Side-chain substitutions in a minibinder against the clostridial flagellar protein FliT

The site on FliT, a flagellar protein from Clostridia, posed a problem of mixed chemistry. Its helices present leucines and alanines among charged side chains, so a binder has to cover nonpolar surface while leaving nearby charges paired or exposed to water.

Target sequence: MANRPALFREMLETTRKILAIVQGIPSPEPGNTEEYEAGLRALADLLASREKVAKALDGLGPAVAPREREEIRSLLGQIRKLDVQIADALEAHQKDLAGLLRQVREGKKALTYLRVPGPGTGVVFDYKK

Starting binder, 71 residues: MKKRSLEEEEEEKKAKRALAEFKKVLAEAAIQFKPFRKLVSAFNDDDDDDGDDLDDTHERFAEMFREFDEL

Co-folded model of the target and the binder:
């Protein structure tokens, strides 16, 4: 049976792996998103592992042995600091991906809207008639 | 020829797929903060050393998810 401090130590280790992955994933680029997607899948696997630990902790209930309280509080503090860094890294990825999507959407809209501008250049079939 | 149009469609398809994967990651992170918040609440009866750090991080994940959901 896993004890409460051991589960929090496992959560901390998993959270460290999450931060390492999210900081190591390259920003997505047109035509080069496969490495990005593979990194996201590895990250999702680690998040699922952390969720399993969290659910095991919920299964132990709210009572905490007094002698364990200081260690658990320290572990939680460390995990929270890592979660802030993870949020920073995810926010950076969000901005890069949003920019990529906007660039692709605006280019596609511009091309559709501009399909008429070449009226006299390449498709002047009407002049012959 | 339509090489430029096909390349643009492929790039958009890849970008949308990456978006969908990232949204899944954000949703999972936001969900985990719910159970984590309960665990931290059990230990938040100490003085103000905890401040708003957990609430801040929770809001950041939720805000990121909402912003990205518009894309």
């Amino acid at each position: 049976m896993a004890n409460r401090p051991a589960l929090f130590r496992e959560m901390l280790e998993t959270t460290r792996k999450i931060l390492a992955i999210v900081q190591g994933i390259p920003s997505p680029e047109p035509g080069n998103t496969e490495e990005y997607e593979a990194g996201l899948r590895a990250l999702a696997d680690l998040l699922a592992s952390r969720e399993k630990v969290a659910k095991a902790l919920d299964g132990l209930g709210p009572a905490v042995a007094p002698r364990e309280r200081e260690e658990i509080r320290s572990l939680l503090g460390q995990i929270r600091k890592l979660d802030v860094q993870i949020a920073d890294a995810l926010e950076a990825h969000q901005k890069d991906l949003a920019g990529l999507l906007r660039q692709v959407r605006e280019g596609k809209k511009a091309l559709t809207y501009l399909r008429v501008p070449g009226p006299g250049t390449g498709v002047v079939f009407d002049y012959k008639k | 020829m339509k090489k430029r149009s096909l390349e643009e469609e492929e790039e958009e398809k890849k970008a949308k797929r990456a978006l969908a994967e990232f949204k899944k990651v954000l949703a999972e992170a936001a969900i985990q903060f719910k159970p984590f918040r309960k665990l931290v609440s059990a230990f938040n009866d100490d003085d103000d050393d905890d401040g708003d750090d957990l609430d801040d991080t929770h809001e950041r994940f939720a805000e990121m998810f909402r912003e990205f959901d518009e894309l």

In the starting design, a long first helix ran from target Pro30 past Leu40 and Leu47 to Ile72. An acidic loop led into a second helix, which lay along the target from Asp83 to Ala98. All structures and effects on binding were computed predictions, and none was measured.

1. The first variant combined L19F, L39I and R60L. Binder Leu19 had touched target Leu97, binder Leu39 had touched target Leu57, and binder Arg60 had rested on target Ala87 while forming salt bridges with Asp88 and Glu91. Carrying these substitutions, the binder was predicted to be about unchanged in binding, and they were not kept. Phe19 added target Leu101, Ile39 shifted to target Phe8, and Leu60 lost the salt bridges, so gains and losses may have cancelled.

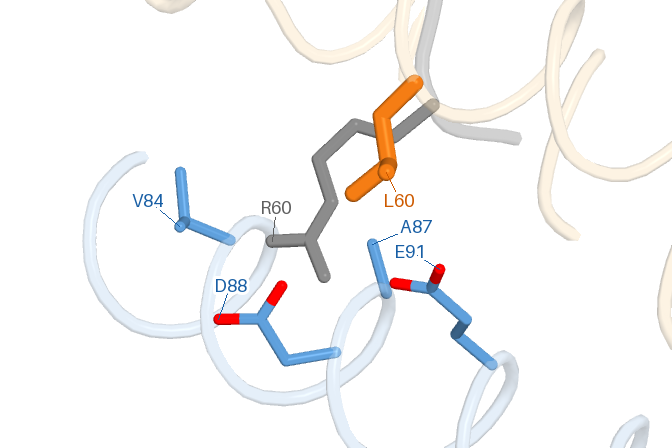
R60L beside target Val84, Ala87, Asp88 and Glu91, with the old side chain gray, the new one orange and target residues blue. In every panel, a dashed line is a polar contact in that particular model; the discussion ignores those that don't recur across predictions.

2. E21M, D53E and R60S were made together. Binder Glu21, in the first helix, had contacted target Leu40 and paired with Arg41; in the second helix, Asp53 had grazed target Arg80 and Arg60 had held its salt bridges. The modelled variant associated about as readily as the starting design, which was retained. Met21 lay against target Glu37, Leu40 and Arg41, while Glu53 and Ser60 made no lasting contact. Nonpolar contact may have offset the lost charge pairs, or those pairs contributed little.

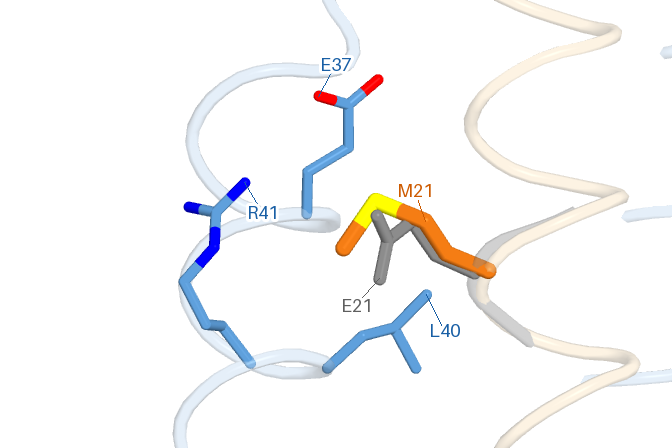
E21M with target Glu37, Leu40 and Arg41.

3. L6P replaced a leucine early in the first helix that had no stable contact with the target. The substitution left predicted binding essentially as it was and was set aside. Pro6 also stayed clear of the target, and proline is often tolerated near the start of a helix.

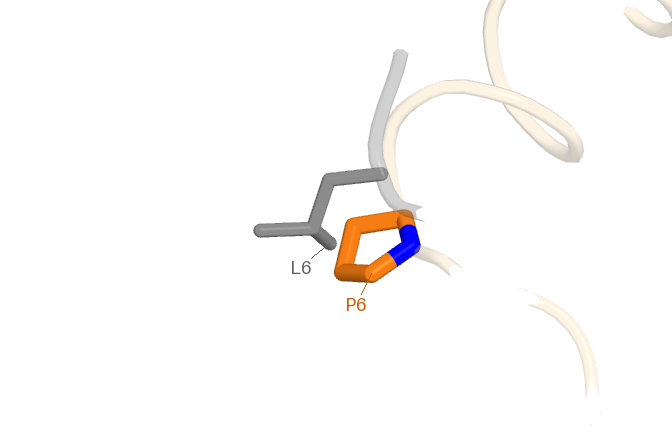
L6P, with no target residue near enough to be drawn.

4. D46S changed a loop aspartate that had no regular partner on the target. Binding was expected to stay level, and the starting design remained in place. Ser46 brushed target Arg73, and binder Ala18 lost contact with target Tyr36. This loop charge appeared dispensable.

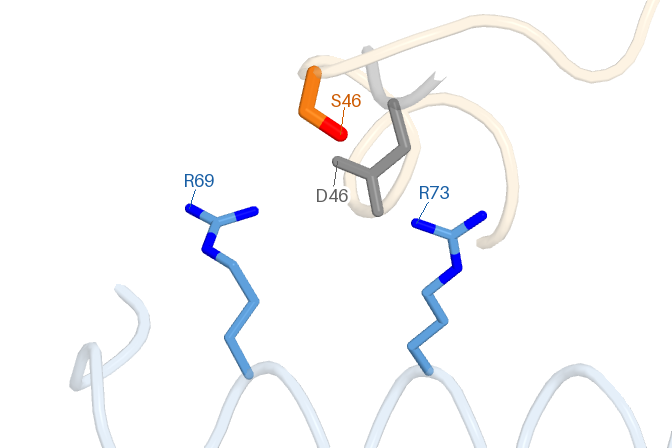
D46S with target Arg69 and Arg73.

5. L19F and D46S were next combined with E28D. Binder Leu19 had touched target Leu97, binder Glu28 had leaned on target Leu47, and Asp46 had been free. With these substitutions, the binder was computed to bind much as before, and none was adopted. Phe19 again reached target Leu101 and Ser46 hydrogen-bonded to target Arg69, but the shorter Asp28 nearly let go of Leu47, perhaps balancing those additions.

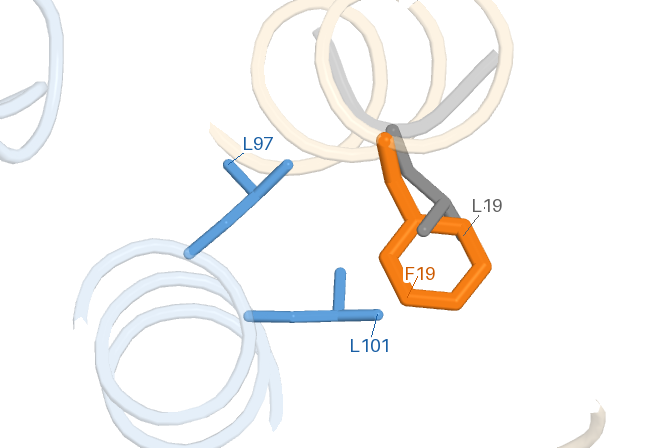
L19F with target Leu97 and Leu101.

6. F33I replaced a first-helix phenylalanine that had rested against target Asp83. The variant was predicted to associate more readily than the starting design and became the best design so far. Ile33 only skimmed Asp83, binder Gln32 gained contact with target Arg50, and binder Ala18 lost target Tyr36. A bulky ring is a poor neighbour for a carboxylate, and removing it may have let the helix settle more favorably.

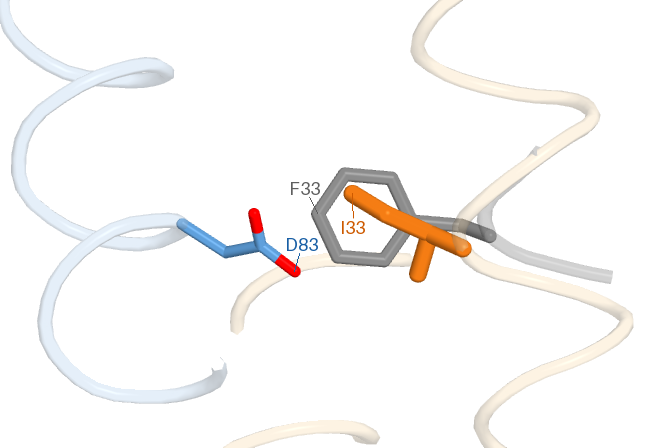
F33I with target Asp83.

7. E21V was made on the F33I design, where Glu21 only grazed target Leu40 and Arg41. The substitution weakened predicted binding and was dropped. Val21 contacted target Glu37, Leu40 and Arg41, but contacts shifted along the helix, with binder Val25 losing target Leu40 and binder Leu19 gaining target Leu101. Valine's low helix propensity may have contributed, though the contacts gave no clear explanation.

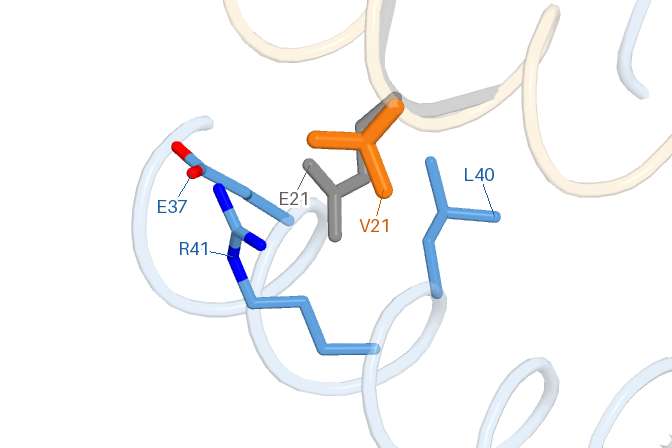
E21V with target Glu37, Leu40 and Arg41.

8. E21V was then joined by D53E and R60S. Glu21 had lightly touched target Leu40 and Arg41, binder Asp53 had been unengaged, and binder Arg60 had paired with target Asp88 and Glu91. Binding was expected to stay level with the best design so far, which was retained. Val21 made the same contacts as it had alone, while Glu53 brushed target Val84 and Ser60 brushed Glu91. A new salt bridge from binder Lys14 to target Glu34 may have compensated for the valine.

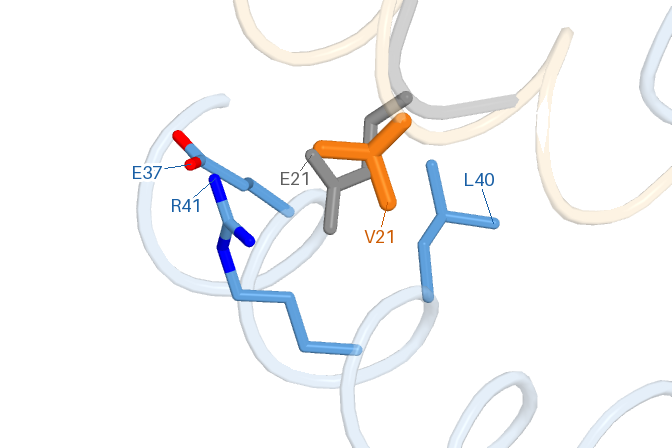
E21V in this combination, with target Glu37, Leu40 and Arg41.

9. E8L, E11D and V25Y all fell in the first helix. Glu8 had skimmed target Val104, Glu11 had touched target Gly31 and Val104, and Val25 had sat against target Leu40 and Leu43. Carrying these changes, the binder was impaired in predicted binding, and they were discarded. Leu8 reached target Gly107, Lys108 and Leu111, Asp11 hydrogen-bonded to the Gly31 backbone, and Tyr25 left Leu40 to lie against target Leu43, Ala44, Leu47 and Leu90. Tyrosine may have been too large or polar for this patch, although its effect was not isolated.

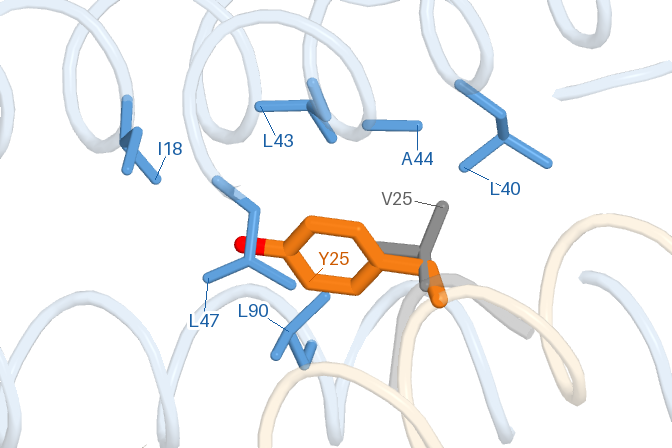
V25Y with target Ile18, Leu40, Leu43, Ala44, Leu47 and Leu90.

10. R4F replaced an arginine near the binder's N terminus that had marginal contact with target Lys108. The modelled variant associated about as readily as the best design so far and was not kept. Phe4 lay against Lys108, but removing a like charge at this edge of the interface apparently mattered little.

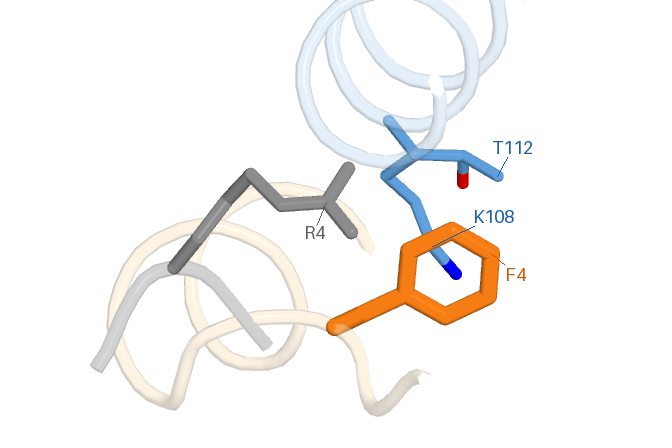
R4F with target Lys108 and Thr112, the old binder superimposed on the new pose.

11. A18P, F36A and R60S were introduced together. Ala18 had touched target Thr33 and Glu37, Phe36 had touched target Met11, and Arg60 had bridged to target Asp88 and Glu91. The combination greatly weakened predicted binding and was rejected. The binder could not be placed reliably, so no new contacts could be read. Because R60S had appeared in variants with little net change, a mid-helix proline or the loss of nonpolar bulk at binder position 36 was the likelier cause.

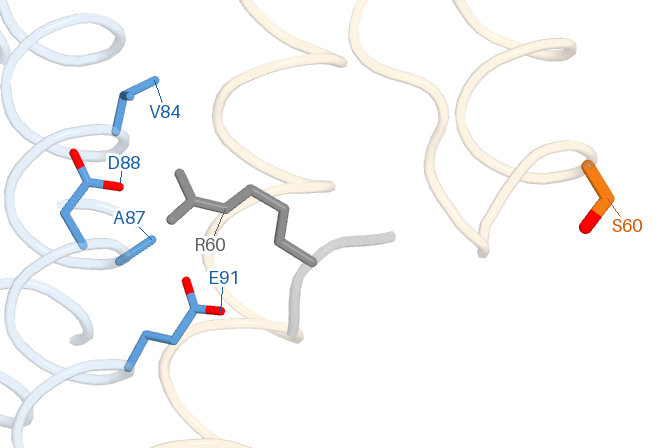
R60S with target Val84, Ala87, Asp88 and Glu91, the variant superimposed on the earlier design's pose.

12. E7D shortened a first-helix glutamate that made no persistent contact with the target. Binding was expected to remain about level, and the substitution was not carried forward. Asp7 kept the charge and likewise stayed off the interface.

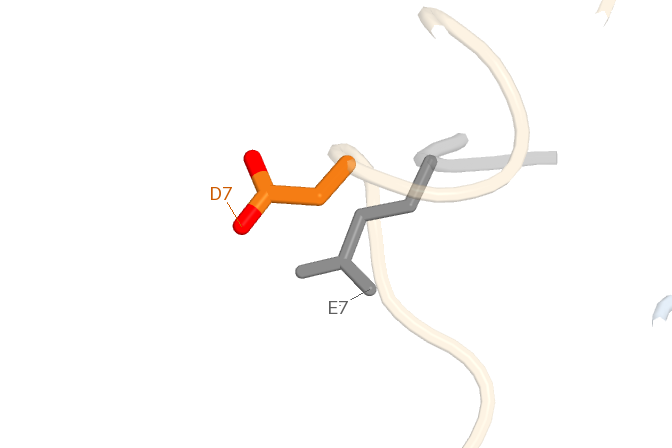
E7D, with no target residue near enough to be drawn.

13. The next variant contained L19E, D47S and L71Q. Leu19 had contacted target Leu97, loop residue Asp47 had formed a salt bridge with target Arg73, and the terminal Leu71 had touched target Ala98. So substituted, the binder was computed to bind less well than the best design so far, which stood. Glu19 lay against target Leu101, while Ser47 and Gln71 had no stable partners. A charge placed beside leucines, a lost salt bridge and a lost nonpolar contact could each have contributed.

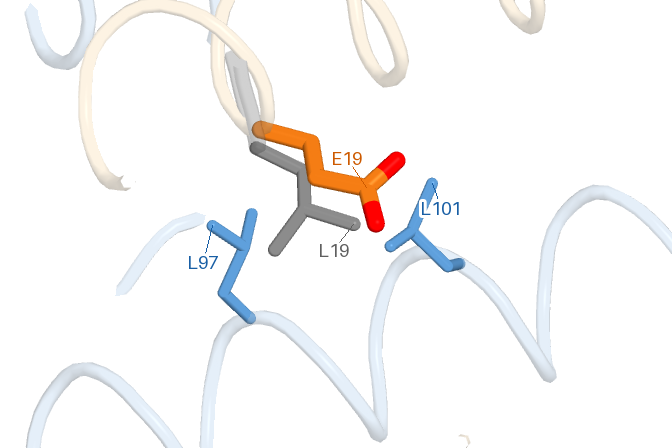
L19E with target Leu97 and Leu101.

14. A18F, F36L and F61I were made together. Ala18 had touched target Thr33 and Glu37, Phe36 had touched target Met11, and second-helix Phe61 had rested on target Ala87 and Leu90. The variant was predicted to associate far more readily and became the best design so far, adding all three substitutions to F33I. Phe18 nestled among target Pro28, Thr33, Tyr36, Glu37, Leu97 and Leu100. Leu36 met target Ile79, Ile61 made no lasting contact, and binder Leu39 gained target Met11 and Ala54. The new ring plausibly filled space between target helices that alanine had left open, while the smaller residues may have allowed closer seating. Their individual shares were not separated.

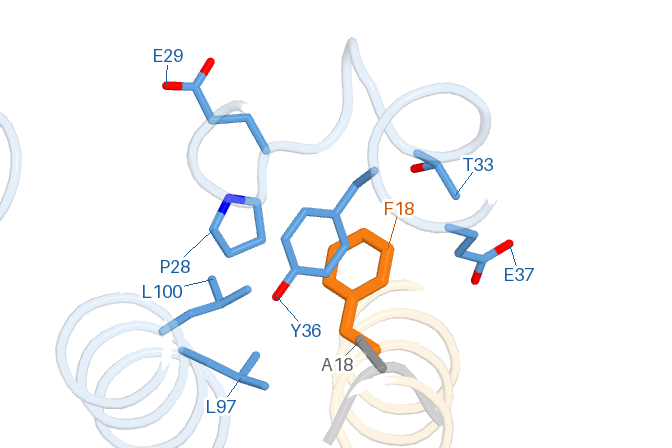
A18F with target Pro28, Glu29, Thr33, Tyr36, Glu37, Leu97 and Leu100.

15. I31A, Q32R and F68L were made on that design. Ile31 had grazed target Glu51, Gln32 had touched Glu51 and hydrogen-bonded to target Arg50, and Phe68 had covered target Gln94, Leu97, Ala98 and Leu101. Binding was expected to decrease sharply, and the variant was dropped. Ala31 lost contact, Arg32 formed a salt bridge with Glu51 in place of the hydrogen bond, and Leu68 retained only Gln94. Binder Phe22 also lost target Leu40. The new charge pair probably could not repay the lost hydrogen bond and nonpolar coverage.

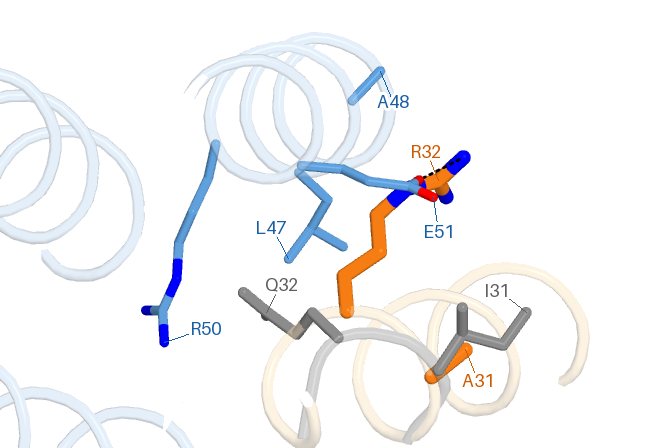
Q32R and I31A with target Leu47, Ala48, Arg50 and Glu51.

16. L39I was combined with D53E and L71K. Leu39 had been surrounded by target Phe8, Met11, Ala54, Leu57, Asp58 and Leu76, and Asp53 had paired with target Arg80. Leu71 had touched target Ala98, Leu101 and Arg102, with a backbone hydrogen bond to Arg105. Carrying these substitutions, the binder was severely impaired in predicted binding, and they were not kept. No dependable bound arrangement emerged. Lys71 may have been repelled by the nearby arginines. L39I and D53E had been tolerated in earlier combinations, but both positions were now more engaged and may have become less forgiving.

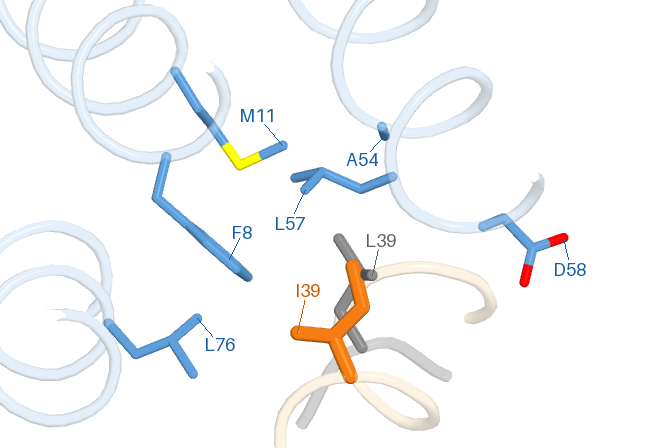
L39I with target Phe8, Met11, Ala54, Leu57, Asp58 and Leu76.

17. E21W replaced a glutamate that now touched target Glu37 and formed a salt bridge with Arg41. The modelled variant associated far less readily than the best design so far and was rejected. Trp21 contacted target Glu37, Leu40 and Arg41 without the charge pair. Distant contacts also changed: new polar links formed, but binder Leu39, Phe43 and Glu67 lost target Leu76, Pro62 and Gln94, respectively. Since methionine and valine had been tolerated here in combinations, the lost charge was probably not the whole cause, and the large ring may have displaced the helix.

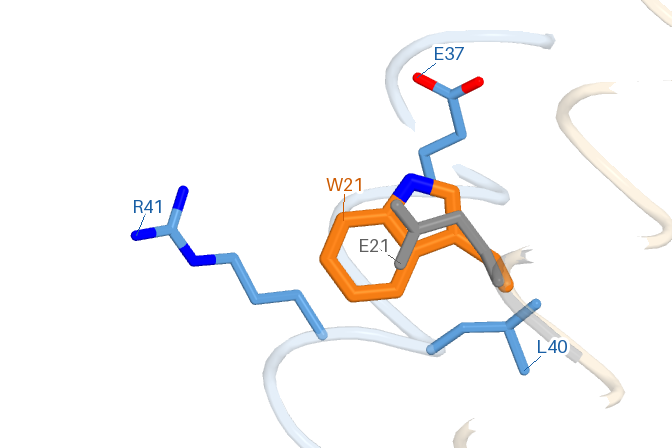
E21W with target Glu37, Leu40 and Arg41.

The best design overall was variant 14, which carried A18F, F33I, F36L and F61I. It was predicted to bind far better than the starting design, with a confidently modelled interface.

Final binder: MKKRSLEEEEEEKKAKRFLAEFKKVLAEAAIQIKPLRKLVSAFNDDDDDDGDDLDDTHERIAEMFREFDEL

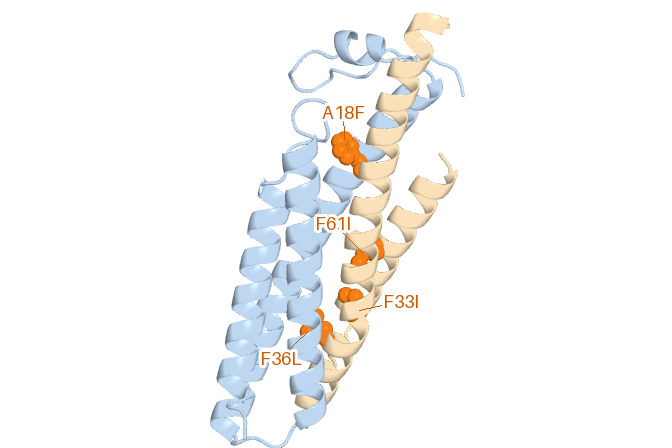
The whole final complex, with the target pale blue, the binder pale orange and side chains that differ from the start as orange spheres.

The predictions favored a binder with an extended nonpolar face whose side chains were sized to their surroundings. Binder Phe18, Phe22 and Phe68 gathered around target Leu97, binder Leu39 and Phe43 covered the patch around target Phe8 and Leu76, and binder Leu19, Val25, Met64 and Leu71 added further nonpolar contact. Isoleucine was preferred to phenylalanine at position 33, the only gain traced to a single substitution. An aromatic ring at 18 and smaller aliphatic residues at 36 and 61 were favored as a set. Along the polar border, binder Glu21, Gln32 and Asp53 met target Arg41, Arg50 and Arg80, respectively, whereas the salt bridges of binder Arg60 appeared replaceable.

The predictions disfavored tryptophan at binder position 21, and valine there on its own. On the less direct evidence of combined substitutions, they also argued against proline at 18, tyrosine at 25, alanine at 36, a smaller residue at 68, and polar or charged replacements for the leucines at 19 and 71.